# Designing a minibinder against TsaE

The starting design is a 91-residue minibinder that sets two helices and the loop between them against TsaE, a tRNA threonylcarbamoyladenosine biosynthesis protein from Alphaproteobacteria.

Target sequence: MSKTVTVSDQTGTEALAARLAAIAKPGDVILMHGTLGMGKSAFCRAFIRAVADNPHEEVPSPTFTLVQIYELDRLPVWHFDLYRLSDPEEIHELDIEDAFADAVSLIEWPDRLEYLTPENRLDIHIEPGSTPDGRVFILEPSGDDWVTRIDQLAGEGV

Starting binder sequence: QLSKEEAKEIRKELYGSIRNVYEAMMEELASRNPRFRVIDIFSFSDDEEDYIEMLREIIEVIEDLLSDNEEFQEKLEFFKDLLEKFEKANR

A model of the two together, with the target as the first chain:
């Protein structure tokens, strides 16, 4: 059951990222969908900073590194950018199986996963909102645990 | 006057240099934060647009995250001039 969250600015994006970070668990896979410039990396940065409990955590873009790992005390986070991935089999070289077992995986450009896409996951689609910095986040849970967590998130408010 | 093959080889050397700087930059970020690691760095591309975008990121990271690193700061104007030349050549 999809849930929609509308935010009017970057502070709203950061607040949503922090709420999702608070309920994140080892093994979670979160797929970030949106065209270039929609704020996928800004969301991921805010998520990582929230897990780190440090608003100044250095989170460079993963565009040319493929995978960046944050071994944070509460929860390890692996930040993927698959834009330049040409063959899903190359993902095995990125140790993704370790990430899917013990960390939270934030994956930008997730269509490149193709048949490797986990059945238990959260898909987040980012679309433009009504203001220049506004965004619409469509949260699409897959798997019973995610459905339950997203339902509870929406029931407690934005 | 350079042949087509000589110009192509010089361009590949330039792309390699840009990638090496990007790699060194990411290693510097990782050396400053033992909790941060990088798995796999972009290997190689013949696409000039990839290197133009990599230059933009190098400049942004040096300005935003490495303001206290004199070695990278000394190279900043060179990278900005190089990016400008790439952008002019693509117009």
């Amino acid at each position: 059951m999809s849930k929609t969250v509308t935010v009017s600015d970057q502070t709203g994006t950061e607040a949503l990222a922090a709420r999702l970070a608070a309920i994140a668990k080892p093994g979670d896979v979160i797929l970030m969908h949106g065209t270039l410039g929609m704020g996928k990396s800004a969301f991921c940065r805010a998520f990582i900073r929230a897990v780190a409990d440090n608003p100044h955590e250095e989170v460079p873009s993963p565009t040319f590194t493929l995978v960046q790992i944050y071994e944070l005390d509460r929860l390890p986070v692996w930040h993927f950018d698959l834009y330049r991935l040409s063959d899903p089999e190359e993902i095995h070289e990125l140790d993704i199986e370790d990430a899917f077992a013990d960390a939270v995986s934030l994956i930008e450009w997730p269509d490149r996963l193709e048949y490797l896409t986990p059945e238990n996951r959260l898909d987040i689609h980012i679309e433009p909102g009504s203001t220049p910095d506004g965004r619409v986040f469509i949260l699409e849970p897959s798997g019973d645990d995610w459905v339950t967590r997203i339902d509870q998130l929406a029931g407690e408010g934005v | 006057q350079l042949s087509k093959e000589e110009a192509k080889e010089i361009r590949k050397e330039l792309y390699g240099s840009i990638r090496n700087v990007y790699e060194a930059m990411m290693e510097e970020l990782a050396s400053r934060n033992p909790r941060f690691r990088v798995i796999d760095i972009f290997s190689f591309s013949d696409d000039e647009e990839d290197y133009i975008e990599m230059l933009r990121e190098i400049i942004e990271v040096i300005e935003d995250l490495l303001s206290d690193n004199e070695e990278f700061q000394e190279k900043l104007e060179f990278f900005k001039d190089l990016l400008e030349k790439f952008e002019k050549a693509n117009r």

The binder's loop pairs backbone to backbone with the target's strand around Ile69, while its helices cover a target loop carrying Pro60, Phe64 and Thr65. All structures and binding effects here are computed, and none has been tested experimentally. Each round makes replacements in the parent sequence, the best design up to that point.

## Round 1: F36S and F42Q

Together, F36S and F42Q are predicted to weaken binding greatly. In the parent, binder Phe36 rests on target Pro60, Gln68 and Tyr70, and binder Phe42 on target Phe64 and Arg84. The variant has no reliable placement. Trading both rings for polar groups probably sacrifices buried surface, though their shares cannot be separated.

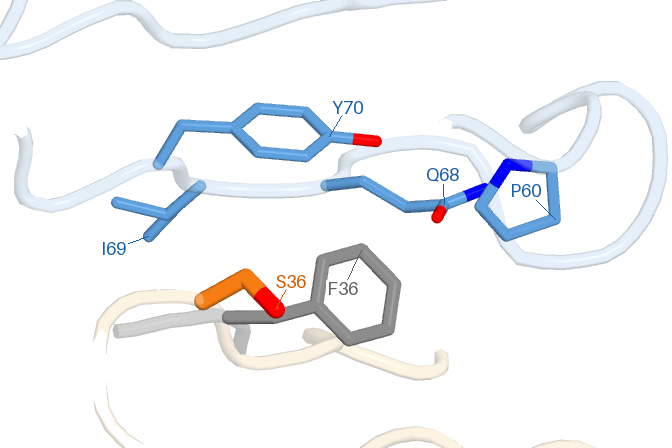
F36S beside target Pro60, Gln68 and Tyr70, with the old side chain gray, the new one orange and target residues blue. The close-ups each come from a single predicted structure, whose polar contacts are dashed; a bond that most other predictions lack is treated as absent in the text.

## Round 2: V38T

V38T ranks worse than the parent. Binder Val38 lies against target Thr65, and with threonine the model cannot settle on a pose. The two side chains have similar shapes, so the added hydroxyl may be a liability in this setting.

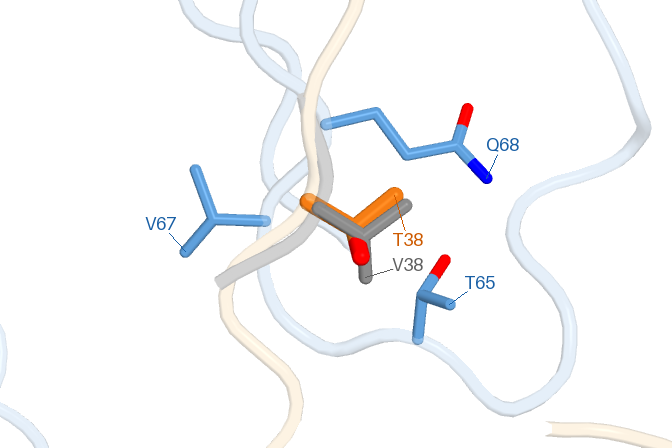
V38T with target Thr65, Val67 and Gln68.

## Round 3: D50T

D50T leaves predicted binding essentially unchanged, and the parent stays. Binder Asp50, in the second helix, forms a salt bridge with target Arg84, which threonine only grazes. Binder Glu53 leaves target Phe64 and takes over that bridge, which may offset the loss.

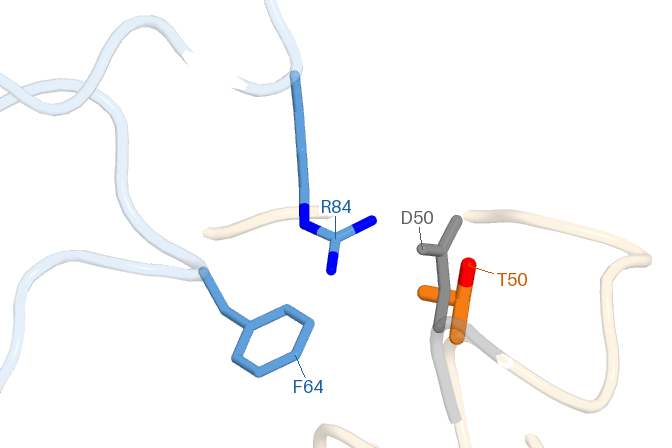
D50T with target Phe64 and Arg84.

## Round 4: M26Q and M54W

M26Q with M54W is expected to hurt badly. Binder Met26 reaches from the first helix to target Pro60, and binder Met54 from the second to target Phe64. No dependable complex emerges. Glutamine's polarity or tryptophan's bulk could each upset these nonpolar contacts.

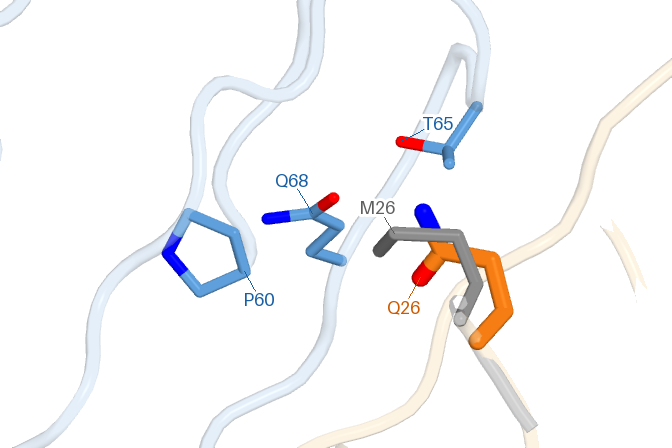
M26Q near target Pro60, Thr65 and Gln68, with the variant laid onto the earlier design's pose.

## Round 5: Y22E and L29R

The predicted effect of Y22E and L29R is strongly negative. In the first helix, binder Tyr22 covers target Phe64 and Thr65, while binder Leu29 meets target Pro60. The variant's docking is uncertain, plausibly because charges are costly to bury against these uncharged surfaces.

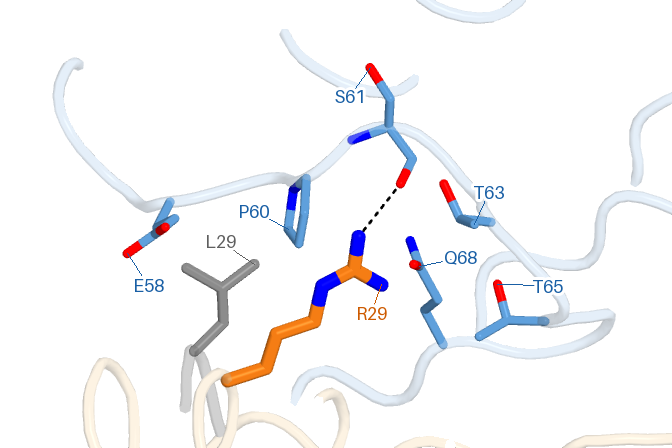
L29R among target Glu58, Pro60 and Thr65.

## Round 6: R35A and F36W

R35A plus F36W is predicted to destabilize the complex. Binder Arg35 pairs its backbone with target Glu71 and leans on target Leu72, and no trustworthy pose remains after the change. Alanine offers less packing surface, and tryptophan may be too large for the space beside target Pro60. Either could be responsible.

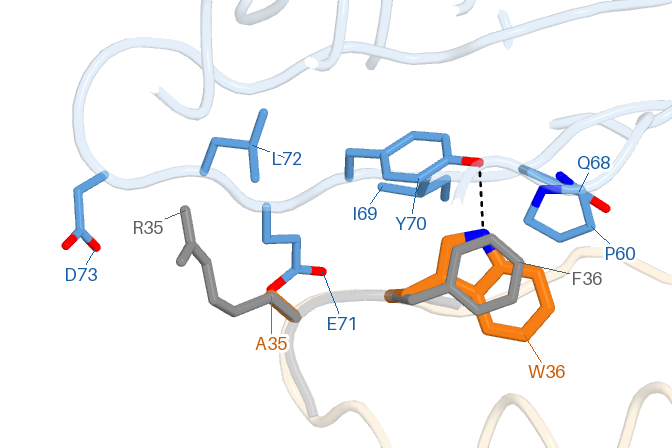
F36W and R35A with target Pro60, Tyr70, Glu71 and Leu72.

## Round 7: L65Y

L65Y is predicted to strengthen binding greatly and enters the parent sequence. Binder Leu65, in the second helix, touches only target Glu58. Tyrosine extends across target Glu58, Val59 and Pro60 and hydrogen-bonds to the Val59 backbone. A broad ring with a polar tip seems well suited to this loop. Binder Arg32 also gains a salt bridge with target Glu58, and binder Ile39 now packs against target Val67.

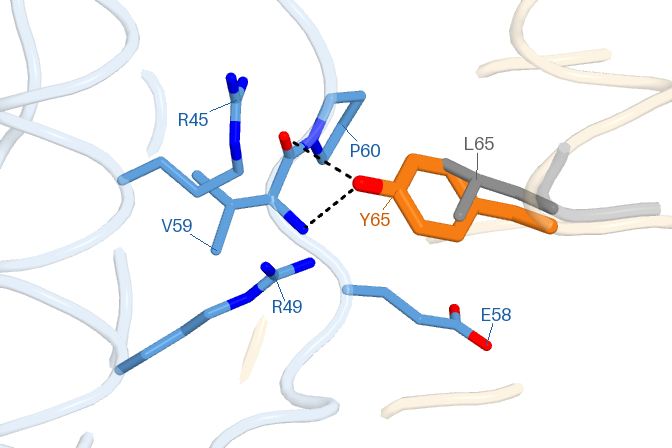
L65Y with target Arg49, Glu58, Val59 and Pro60.

## Round 8: M26L

M26L is expected to hurt. Binder Met26 now spans target Pro60 and Thr65, whereas leucine keeps only Thr65. Both side chains are hydrophobic, so methionine's reach and flexibility probably make the difference.

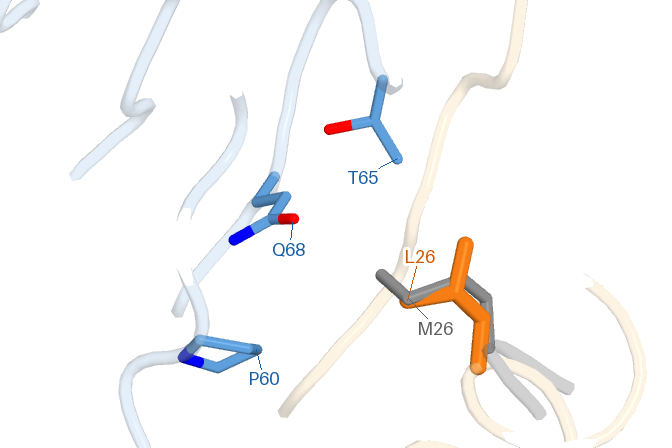
M26L with target Pro60, Thr65 and Gln68.

## Round 9: F36L

F36L ranks far worse. Binder Phe36 sits against target Pro60, Gln68 and Tyr70, and its replacement leaves the binding mode unresolved. This single change suggests that hydrophobicity is not enough: leucine lacks the flat face that stacks well on proline and aromatic rings.

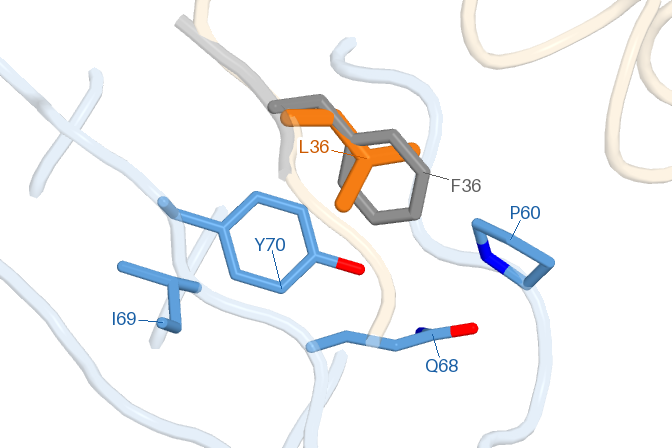
F36L beside target Pro60, Gln68 and Tyr70.

## Round 10: D40L and Y65K

D40L and Y65K are predicted to destabilize the complex severely. Binder position 40 shifts its contact from target Leu66 to Thr65. Binder Lys65 makes a salt bridge with target Glu58 but gives up tyrosine's hold on target Val59 and Pro60. The binder also loses Arg32's bridge to target Glu58, Leu29's contact with target Pro60 and Phe42's backbone bond to target Phe64. The new charge pair seems poor compensation, although D40L may share the blame.

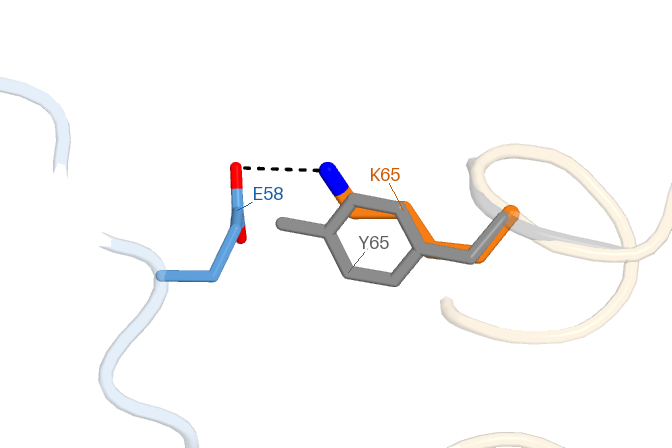
Y65K near target Glu58, with the old binder laid onto the new pose.

## Round 11: M54I and Y65W

For M54I with Y65W, the predicted effect is sharply negative. The model cannot place this binder with any certainty. Tryptophan lacks the hydroxyl that tyrosine can offer the target's Val59 backbone, and isoleucine, branched close to the main chain, may fit poorly in the helix facing target Phe64. Neither explanation is isolated here.

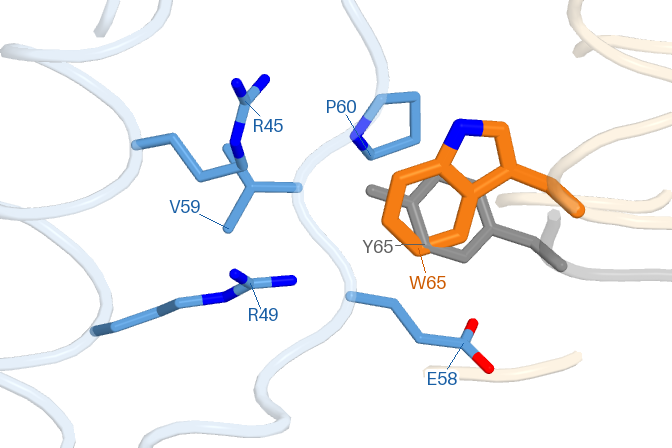
Y65W with target Glu58, Val59 and Pro60.

## Round 12: Y22L and F42Y

Y22L and F42Y together are predicted to weaken binding. Binder Leu22 keeps target Phe64 but loses Thr65. Binder Tyr42 adds packing with target Thr65, Leu66 and Arg84, plus a hydrogen bond to the target's Asp81 backbone. Meanwhile, binder Glu57 loses hydrogen bonds to target Ser61 and Thr63, and binder Ile39 leaves target Trp78. The scattered losses apparently outweigh the local gain.

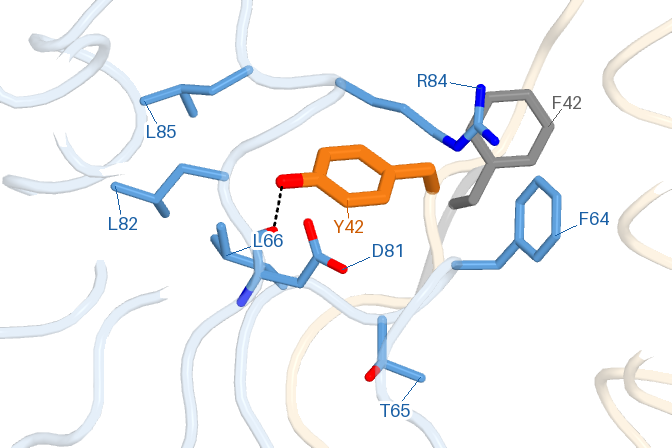
F42Y with target Phe64, Leu66, Asp81 and Arg84.

## Round 13: F36V

F36V is expected to hurt considerably, and yields no credible pose. Valine is probably too short to fill the space that binder Phe36 occupies among target Pro60, Gln68 and Tyr70, consistent with the leucine result.

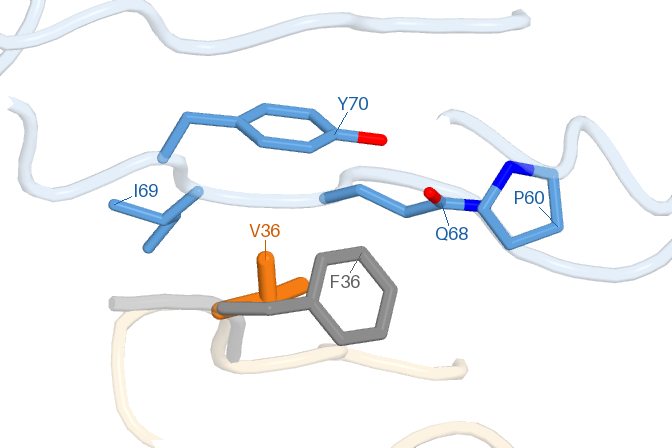
F36V beside target Pro60, Gln68 and Tyr70.

## Round 14: R35H and I41K

R35H with I41K ranks better, and both are carried forward. Binder His35 retains arginine's contacts with target Glu71 and Leu72 and adds a hydrogen bond to target Glu57. Binder Ile41 only brushes target Phe64 and Thr65, whereas lysine reaches a salt bridge with target Glu93. Both replacements find acidic partners, so either may drive the gain. It comes despite binder Ile39 and Phe42 losing backbone bonds to target Val67 and Phe64.

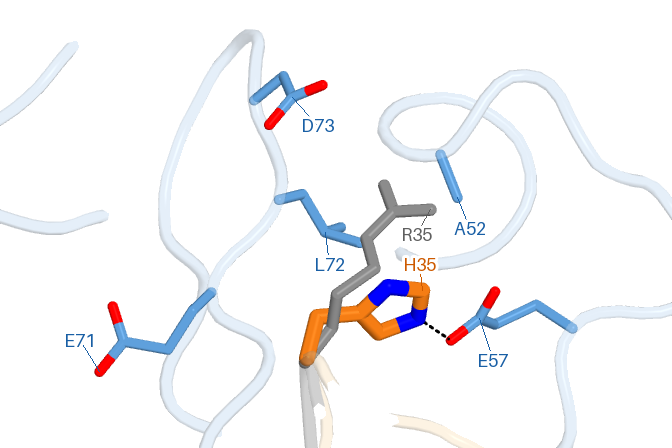
R35H with target Glu57, Glu71 and Leu72.

## Round 15: V38T

In this parent, V38T has a roughly neutral predicted effect and is not kept. Binder Val38 packs against target Thr65 and Gln68, which threonine touches only lightly. Binder Phe44 gains contact with target Phe64, while binder His35 packs less well. Compared with round 2, the result suggests that the cost of this replacement depends on the surrounding interface.

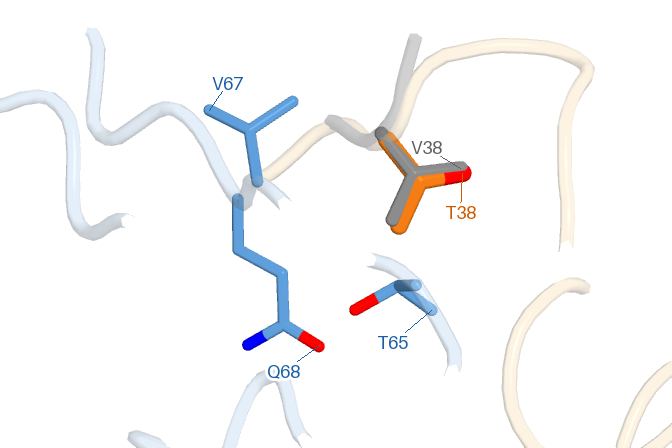
V38T with target Thr65, Val67 and Gln68.

## Round 16: S45G and M54L

S45G and M54L are predicted to stabilize the complex, and both join the parent sequence. Binder Ser45 has no persistent target contact, and glycine merely skims target Arg84. Binder Leu54 packs against target Phe64, as methionine does. These direct contacts explain little. Glycine may let the loop adjust, since binder Lys41 gains a salt bridge with target Glu90 and binder Ser43 settles against target Arg84, but its role is not tested alone.

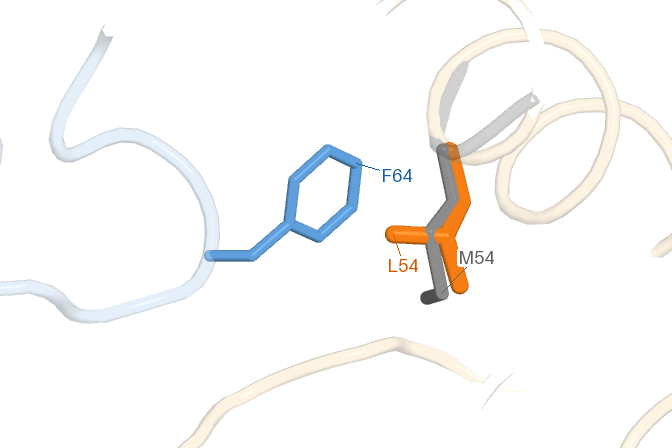
M54L against target Phe64.

## Round 17: F44H

F44H is predicted to weaken binding. Binder Phe44 packs against target Phe64, and its backbone hydrogen-bonds to target Arg84. Histidine loses that bond and scarcely meets Phe64, suggesting that a smaller, more polar ring supports this part of the loop less well.

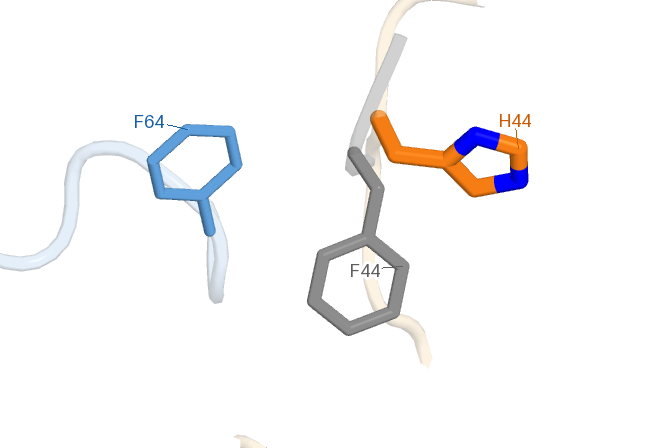
F44H near target Phe64.

## What the predictions favor

The best design comes from round 16 and carries R35H, I41K, S45G, M54L and L65Y. It ranks far better than the start, and its interface is modeled with confidence.

Final binder sequence: QLSKEEAKEIRKELYGSIRNVYEAMMEELASRNPHFRVIDKFSFGDDEEDYIELLREIIEVIEDYLSDNEEFQEKLEFFKDLLEKFEKANR

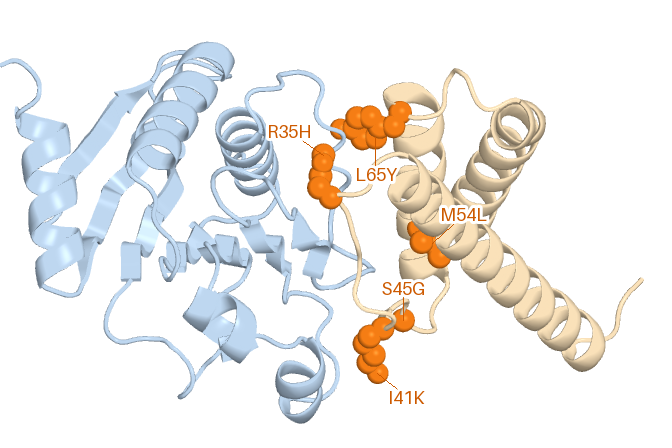
The final complex, with the target pale blue, the binder pale orange and side chains that differ from the start as orange spheres.

The predictions favor close packing around target Pro60 and Phe64. On the Pro60 side, the clearest preferences are phenylalanine at binder position 36 and tyrosine at 65, where it also bonds to the target's Val59 backbone. Methionine is preferred to leucine at binder position 26. Target Phe64 is covered by binder Tyr22, Phe44 and Leu54, with phenylalanine outranking histidine at 44.

Around this core, the favored binder pairs its loop backbone with target Ile69 and Glu71 and supplies polar partners for acidic residues: Arg32 for target Glu58, His35 for target Glu57, and Lys41 for target Glu90 and Glu93. Binder Asp50 appears replaceable, perhaps because a neighboring acid can reach target Arg84.

The predictions argue most directly against aliphatic replacements for binder Phe36. With less certainty, because the changes came in pairs, they also disfavor charges at binder positions 22 and 29, tryptophan or isoleucine at 54, and lysine or tryptophan at 65.